How does a small protein hold on to a surface that is part charged, part greasy? That is the problem posed by this site on TsaE, a bacterial protein that helps make a universal tRNA modification. One side of the site is a helix where acidic residues sit beside exposed phenylalanine and methionine. The other is a loop rich in proline and leucine, which offers oily surface and backbone polar groups but few side chains to pair with. A binder has to satisfy both at once.

The binder here is a nanobody, a single antibody domain that reaches its target mostly through three loops, CDR1, CDR2 and CDR3. Residues are numbered sequentially along each chain shown, not by an antibody scheme. All structures and all changes in binding described here are computed, not measured.

Target, TsaE from Bacteroidota: MTENNFSQKITTLKGLEKAAKQLIDWFPDQRVFAFYGKMGAGKTTFIQAVCRILGTPDNVTSPTFALINEYKTETGNSIFHFDFYRIKDMEEAFDLGYEDYFYSGQHCLIEWPEKIEPLLPPKYVEVKIEVGKDEERFLSAKLV
Starting nanobody: EVQLVESGGGLVQAGGSLRLSCVASGIIDEDNPSAWYRQPPGNERDWVATIYKDRTRYADSVKGRFTVSRDNAKNTLYLQMNSLEPEDTATYYCWDQSRRIWGQGTLVTVSS

Folding the sequences together gives this model.
């Protein structure tokens, strides 16, 4: 069985929105997306585009000390946005009850998933964002 | 090559108990989360419980009835299932997170 793979080159803001739509359309039955990339690769900017594709209003709140933000879509569904950059240890994610989110059936968009790699579900979309020449971005994704 | 083998399934009356075991052919590291999943007939595989070090988490449908534990000396993960209900009927699988492998499954049937 061939792995479901996806890749796109992003050079403009318009291309960012297009790539976000293509990612969601490529994995229509998937809900958990883990975003890998260096600091400054554009993970959060891309996630904002994904949230817009999924129907989130412009009113997006930033986390304060929480590891999770929740956004509501126009249809009443939730999007859970995780940023594990500042997590102290994996026990903190475990005690937060990450399973309640990953198995909710709602979209989960995860930044810095390598901080909690052993807690990722058996199946998820691995999304990698790489910086190329002239600030170009290369997006690739596969189902794990 | 590591394998996971579940056992302890069977037919049990509602209200009864079963203890499932999952034996790994390799070393179980307590820094590696271990989990139980179940697949009811005709349905997708659902998360049941996870153990990581001395911490446990449970799906709402099994809280208070099921207990996950492990014996590192025996490379064995356990699931104690009490107050079983017909809705608990499923094939139960253990999952090794770091190796990302499944066991073969053990069938639990709860009759009314």
């Amino acid at each position: 069985m061939t792995e479901n793979n996806f890749s796109q080159k992003i050079t403009t803001l318009k291309g960012l929105e297009k790539a976000a739509k293509q990612l969601i359309d490529w994995f229509p039955d998937q809900r958990v997306f883990a975003f890998y990339g260096k600091m400054g690769a554009g993970k959060t900017t891309f996630i904002q585009a994904v949230c817009r594709i999924l129907g989130t209003p412009d009113n997006v709140t930033s986390p304060t000390f929480a590891l999770i933000n929740e956004y509501k879509t126009e249809t009443g569904n939730s999007i859970f946005h995780f940023d594990f950059y500042r997590i102290k240890d994996m026990e903190e994610a475990f005690d937060l009850g990450y399973e309640d989110y990953f198995y909710s059936g709602q979209h989960c968009l995860i930044e810095w998933p390598e901080k909690i790699e052993p807690l990722l579900p058996p199946k998820y979309v691995e999304v990698k964002i790489e910086v190329g020449k002239d600030e170009e971005r290369f997006l690739s994704a596969k189902l794990v | 090559e590591v394998q996971l083998v579940e056992s302890g399934g069977g037919l049990v009356q509602a209200g009864g108990s079963l203890r499932l075991s999952c034996v790994a052919s390799g070393i179980i590291d307590e820094d590696n989360p271990s989990a139980w999943y179940r697949q009811p007939p005709g349905n997708e595989r659902d998360w049941v419980a996870t153990i990581y070090k001395d911490r446990t988490r449970y799906a709402d449908s099994v809280k208070g009835r099921f207990t996950v534990s492990r014996d590192n000396a025996k490379n064995t993960l356990y699931l104690q299932m009490n107050s079983l209900e017909p809705e608990d009927t499923a094939t139960y699988y253990c999952w090794d997170q770091s190796r990302r492998i499944w066991g073969q499954g053990t069938l639990v049937t709860v009759s009314s």

In the starting model, CDR2 lies along the target's helix, near Met90, Glu91, Phe94, Asp95 and Glu99. CDR3 faces the target's loop, from Pro118 to Pro122, and CDR1 touches Pro118 and Leu119. This nanobody is the first current lead, and each mutant below is compared with whichever lead holds at that point.

The first mutant carries two mutations in CDR2, p.Lys53Gln and p.Arg57Gln. Both swap a positive charge for a neutral, polar side chain. What happens to binding?

Result: Computed binding goes down sharply, and the current lead stays. In the lead, Lys53 forms a salt bridge with target Glu91, while Arg57 pairs with target Asp100 and Glu99 and lies against Phe94. With both glutamines, the model no longer settles on a reliable placement. Losing two positive charges beside acidic residues probably hurts, though the pair cannot show which loss matters more.

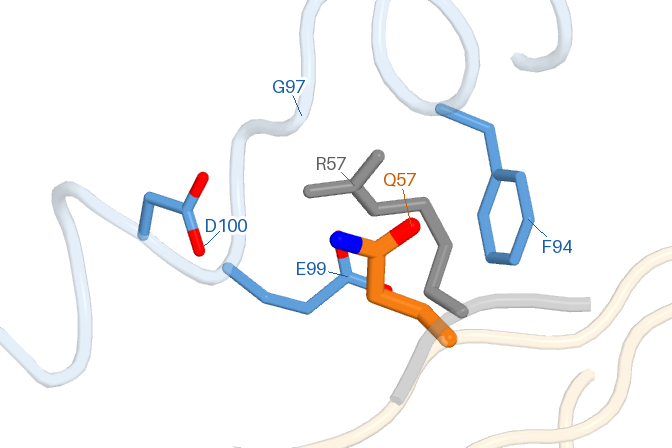
Close-up of p.Arg57Gln, with the old side chain in gray, the new one in orange, and target residues Phe94, Gly97, Glu99 and Asp100 in blue. Throughout, dashed lines are the polar contacts of just the one model drawn; the text counts only contacts that most of the models share.

Next comes p.Tyr52Met, also in CDR2. An aromatic ring gives way to a long, flexible, oily chain. Does the ring itself matter?

Result: Computed binding hardly moves, and the current lead is kept. Tyr52 rests against target Met90, Glu91 and Phe94, and Met52 covers the same three residues. Methionine is probably long enough to fill in for the ring here.

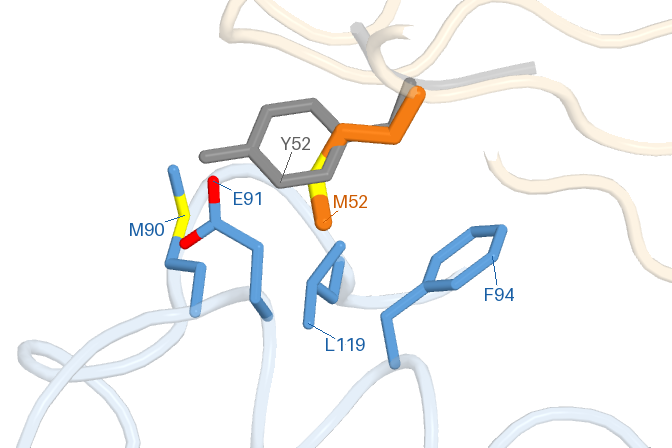
Close-up of p.Tyr52Met beside target residues Met90, Glu91, Phe94 and Leu119.

Now move to CDR3 and p.Arg100Met. The side chain stays long but gives up its charge and its hydrogen-bonding group. Is length enough?

Result: This mutant is predicted to bind far worse, so the lead is unchanged. Arg100 hydrogen-bonds to the backbone of target Pro121 and Pro122 and also lies against Pro122. With Met100, no trustworthy arrangement emerges. Methionine cannot make arginine's hydrogen bonds, which may be the main loss.

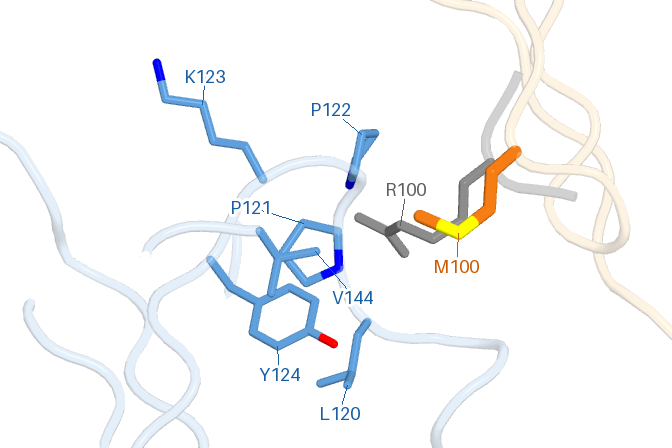
Close-up of p.Arg100Met near target residues Leu120, Pro121, Pro122, Lys123, Tyr124 and Val144.

Suppose the same position receives a large ring with a polar tip instead: p.Arg100Tyr. Can that stand in for arginine?

Result: Computed binding goes down, though less steeply than with methionine, and the lead holds. The same backbone hydrogen bonds and the contact with target Pro122 are at stake, and the model again gives no dependable position for the new side chain. Tyrosine can hydrogen-bond, but it lacks arginine's positive charge and reach.

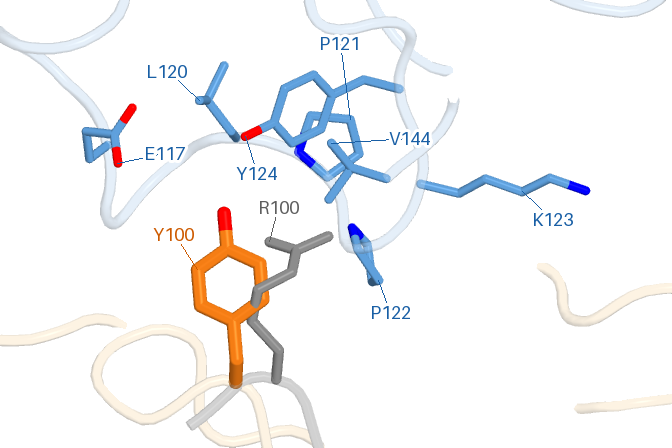
Close-up of p.Arg100Tyr near target residues Glu117, Leu120, Pro121, Pro122, Lys123, Tyr124 and Val144.

Back in CDR2, p.Arg55Tyr removes a positive charge facing the acidic helix and puts an aromatic ring in its place. Is that a good trade?

Result: The mutant is predicted to bind better and becomes the current lead. Arg55 made a salt bridge with target Asp95 and lay against Glu91 and Phe94. Tyr55 gives up Asp95 but still covers Glu91 and Phe94, while neighboring Lys53 loses its packing against Glu91. Contacts are lost overall, so the gain may come from the ring suiting Phe94 better than a charged chain does.

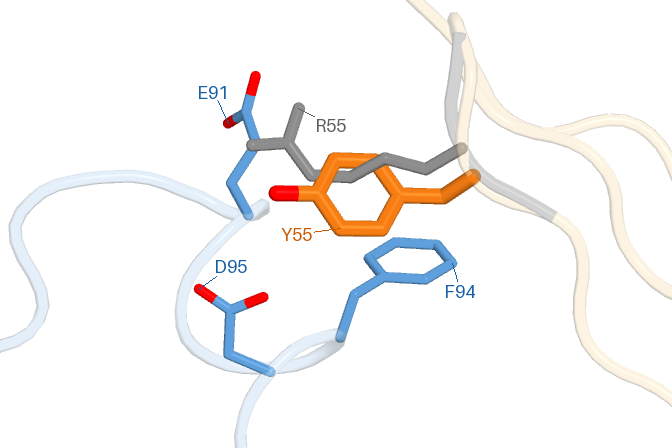
Close-up of p.Arg55Tyr beside target residues Glu91, Phe94 and Asp95.

With Tyr55 in place, position 52 is changed again, this time by p.Tyr52Val. The new side chain is oily but short. Will it do?

Result: Computed binding falls a long way, and the lead remains. Tyr52 still covers target Met90, Glu91 and Phe94, whereas Val52 has no placement the model can support. Valine is probably too short to cover the same surface.

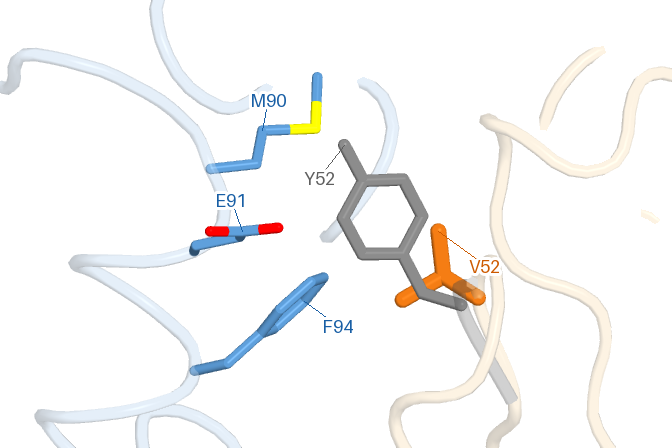
Close-up of p.Tyr52Val beside target residues Met90, Glu91 and Phe94.

In CDR3, p.Arg100Asn keeps a polar group but shortens the side chain and removes its charge. Is polarity sufficient?

Result: It is predicted to bind worse, and the lead stands. In this lead, Arg100 hydrogen-bonds to the backbone of target Pro122. Asn100 keeps no lasting contact with the target, plausibly because it is too short to reach.

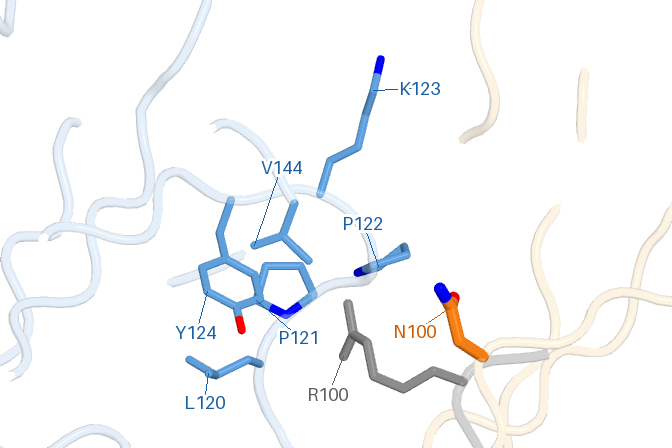
Close-up of p.Arg100Asn near target residues Leu120, Pro121, Pro122, Lys123, Tyr124 and Val144.

Two mutations now arrive together: p.Thr50Ala in CDR2 and p.Arg100Ile in CDR3. Both make the side chain smaller and less polar. How does the pair fare?

Result: Computed binding drops heavily, leaving the lead in place. Thr50 had touched target Phe94, and Arg100 had held the backbone of Pro122. Neither new side chain gets a reliable position. Isoleucine cannot replace arginine's hydrogen bond, but the pair does not reveal how much Ala50 contributes.

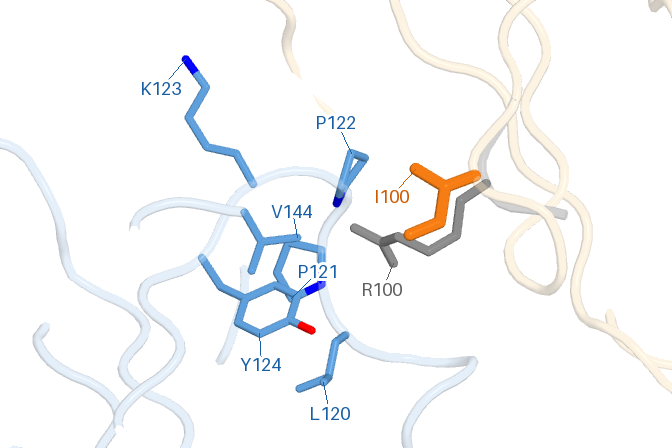
Close-up of p.Arg100Ile, laid onto the earlier design's pose, near target residues Leu120, Pro121, Pro122, Lys123, Tyr124 and Val144.

Position 52 returns with p.Tyr52Leu, larger than valine but shorter than methionine. Which of the two will it resemble?

Result: It behaves like valine: the mutant is predicted to bind much worse, and the lead does not change. The contacts of Tyr52 with target Met90, Glu91 and Phe94 are no longer reliably modelled. Leucine is oily, so the shortfall is more likely one of reach than of greasiness.

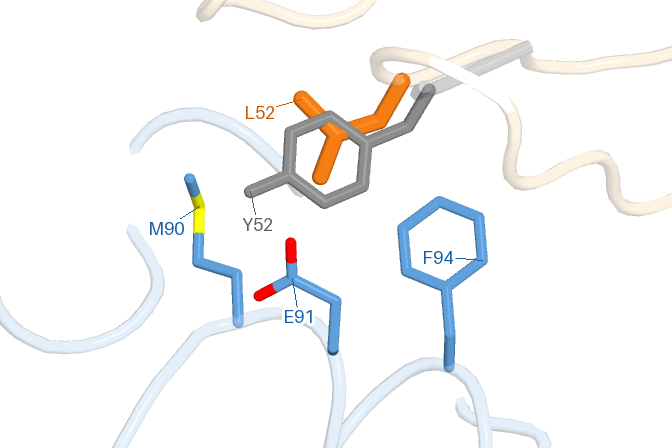
Close-up of p.Tyr52Leu beside target residues Met90, Glu91 and Phe94.

The next mutant pairs p.Pro33Val in CDR1 with p.Arg57Val in CDR2. One swaps a rigid residue for a small branched one; the other trades a charge for the same small, oily side chain. What does the pair do?

Result: Computed binding goes up, and this double mutant is the new current lead. Val33 keeps target Pro118 and Leu119 but leaves Met90. Arg57 had a salt bridge with Glu99 and a hydrogen bond to the backbone of Phe94; Val57 keeps only packing against those two residues. Thr50 also loses Phe94. The listed contacts shrink, so they do not explain the gain, and the credit cannot be divided between the two valines.

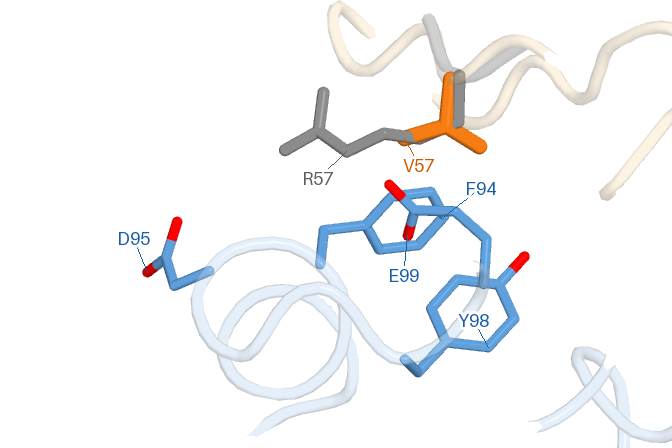
Close-up of p.Arg57Val beside target residues Phe94, Asp95, Tyr98 and Glu99.

In CDR3, p.Gln97Met exchanges a polar side chain for an oily one of similar length. Which does the proline-rich loop prefer?

Result: Neither, it seems: computed binding stays about level, and the lead is retained. Gln97 hydrogen-bonds to the backbone of target Pro118 and Leu120 and packs against Pro118. Met97 loses those hydrogen bonds but covers both Pro118 and Leu119. The added oily contact may roughly offset the lost polar ones.

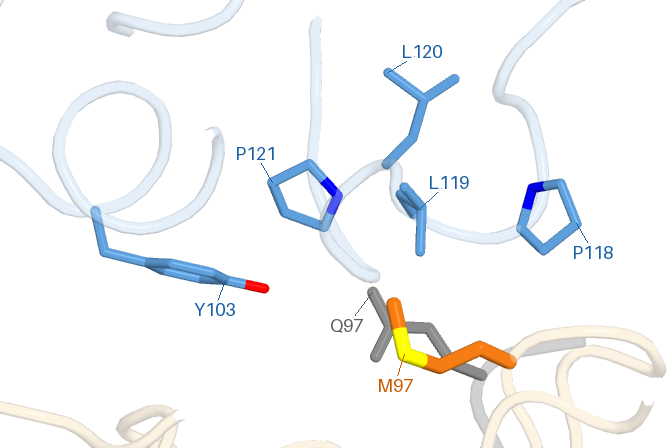
Close-up of p.Gln97Met near target residues Tyr103, Pro118, Leu119, Leu120 and Pro121.

Also in CDR3, p.Trp95Met replaces the bulkiest side chain with a slimmer, more flexible one. Does giving up that large ring cost anything?

Result: The mutant is predicted to bind better and takes over as the current lead. Both Trp95 and Met95 pack against target Pro122. The visible difference lies nearby, where Arg100 gains a hydrogen bond to the backbone of Leu120, which may account for some of the improvement.

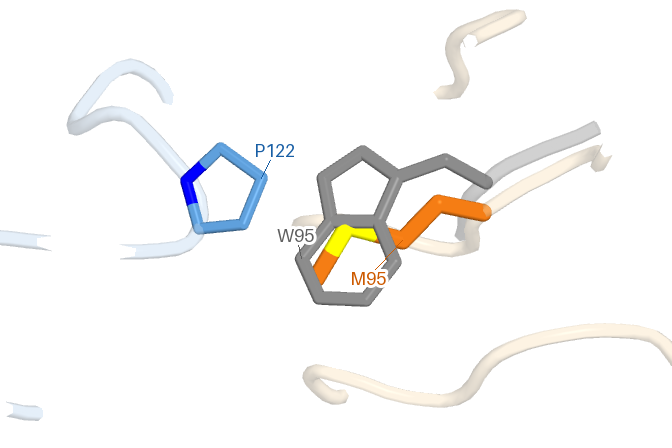
Close-up of p.Trp95Met beside target residue Pro122.

What if position 52 has almost no side chain at all, as in p.Tyr52Gly?

Result: Computed binding collapses, and the lead is untouched. Tyr52 covers target Met90, Glu91 and Phe94, while Gly52 yields no believable pose. Glycine has no side chain with which to cover that surface.

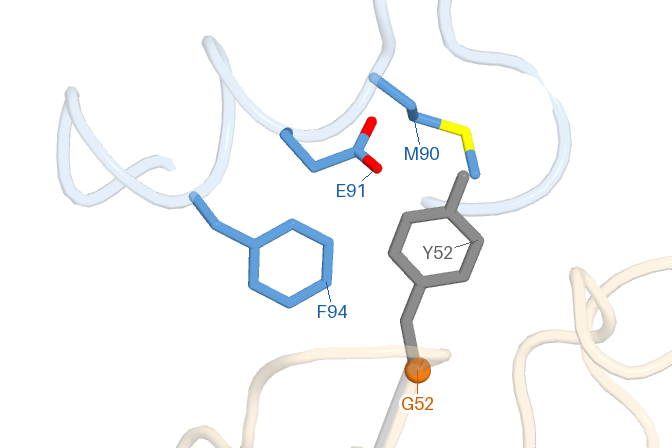
Close-up of p.Tyr52Gly, laid onto the earlier design's pose, beside target residues Met90, Glu91 and Phe94.

In CDR1, p.Val33Phe enlarges an oily side chain into an aromatic ring. Is more greasy surface better?

Result: Much worse binding is predicted, and the lead stays. Yet Phe33 gains contacts, adding target Met90 and Phe94 to Pro118 and Leu119, and Arg100 newly packs against Pro122. Against that, Gln97 loses its hydrogen bond to the backbone of Leu120. That one loss looks small beside so large a drop; the ring's extra bulk may strain the fit.

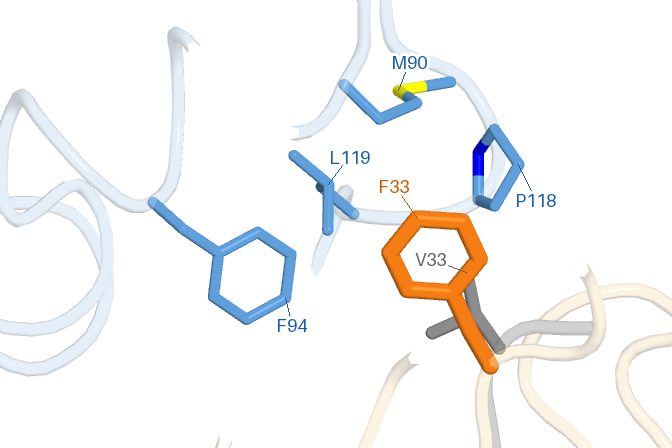
Close-up of p.Val33Phe beside target residues Met90, Phe94, Pro118 and Leu119.

A similar enlargement follows in CDR2, p.Val57Trp, which brings a very large ring that can also hydrogen-bond. Does this spot have use for it?

Result: Computed binding goes down by a wide margin, so the lead is kept. Trp57 still packs against target Phe94 and Glu99, and even adds a hydrogen bond to Glu99. The contacts therefore do not explain the fall, though crowding by the large side chain is possible.

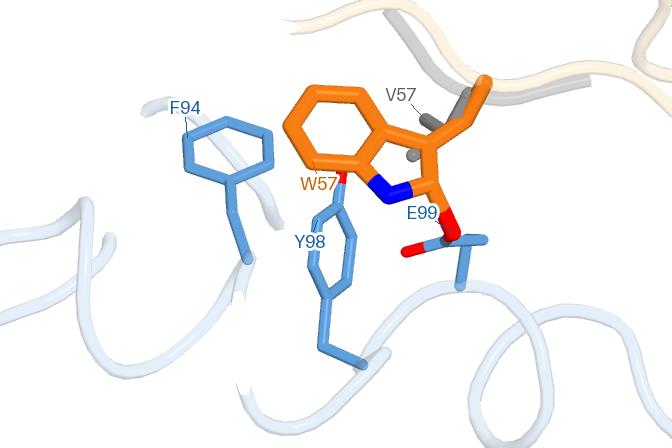
Close-up of p.Val57Trp beside target residues Phe94, Tyr98 and Glu99.

Another double mutant joins p.Tyr55Asp in CDR2 to p.Arg100Asn in CDR3. One brings in a negative charge, the other removes a positive one. Where does that leave the binder?

Result: It is predicted to bind far worse, and the current lead survives. Tyr55 had covered target Glu91 and Phe94, and Arg100 had held the backbone of Glu117, Leu120 and Pro121. Neither replacement is placed with confidence. Both changes make the binder more negative opposite an acidic surface, a likely handicap, but their shares cannot be separated.

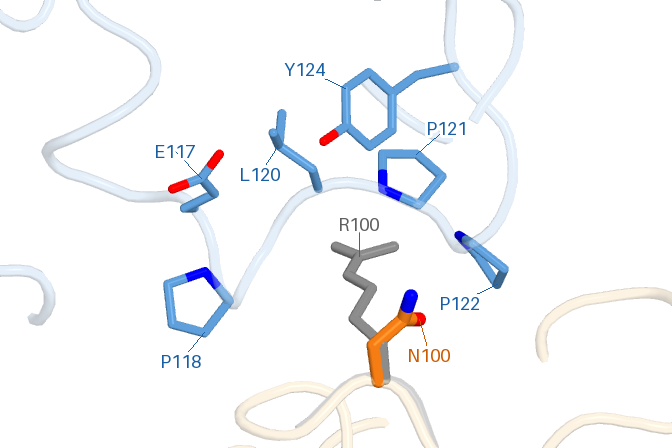
Close-up of p.Arg100Asn, laid onto the earlier design's pose, near target residues Glu117, Pro118, Leu120, Pro121, Pro122 and Tyr124.

The best design overall is therefore the lead that carries Val33, Tyr55, Val57 and Met95. It is predicted to bind far better than the starting nanobody.

Final nanobody: EVQLVESGGGLVQAGGSLRLSCVASGIIDEDNVSAWYRQPPGNERDWVATIYKDYTVYADSVKGRFTVSRDNAKNTLYLQMNSLEPEDTATYYCMDQSRRIWGQGTLVTVSS

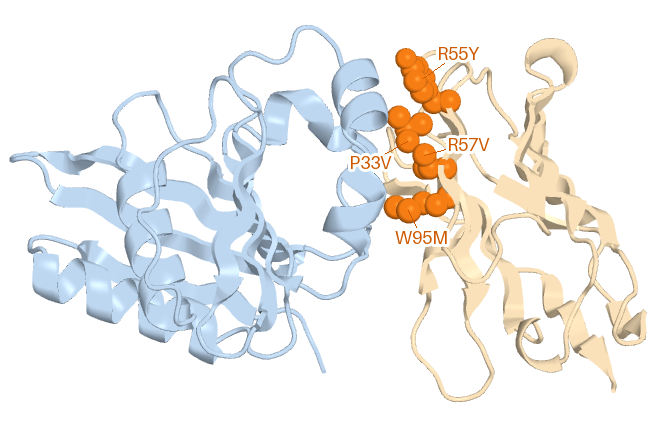
The whole final complex, with the target in pale blue, the binder in pale orange, and the side chains that differ from the start as orange spheres.

What, then, does this target want from a binder? At position 100, the predictions favor arginine, whose long, charged side chain can hydrogen-bond to the backbone of the target's proline-rich loop. Methionine, tyrosine and asparagine each do worse there alone, and isoleucine does worse alongside a second mutation. At position 52, they favor a side chain long enough to cover Met90, Glu91 and Phe94: tyrosine, or methionine, which was tried only in the starting design. Leucine, valine and glycine all fall short.

Facing the helix, tyrosine is favored over arginine at position 55, so matching every acidic residue with a positive charge is not essential. Lys53 still pairs with Glu91 in the final model, but its value was never tested alone. Valines at 33 and 57 are favored as a pair, while the much larger Phe33 and Trp57 are best avoided, even though they keep or add contacts. Near the loop, methionine is favored over tryptophan at 95, and position 97 accepts either glutamine or methionine. An aspartate at 55 looks unwise beside Glu91, although it was tried only together with the loss of Arg100. The broader lesson is that a longer list of contacts does not guarantee stronger predicted binding.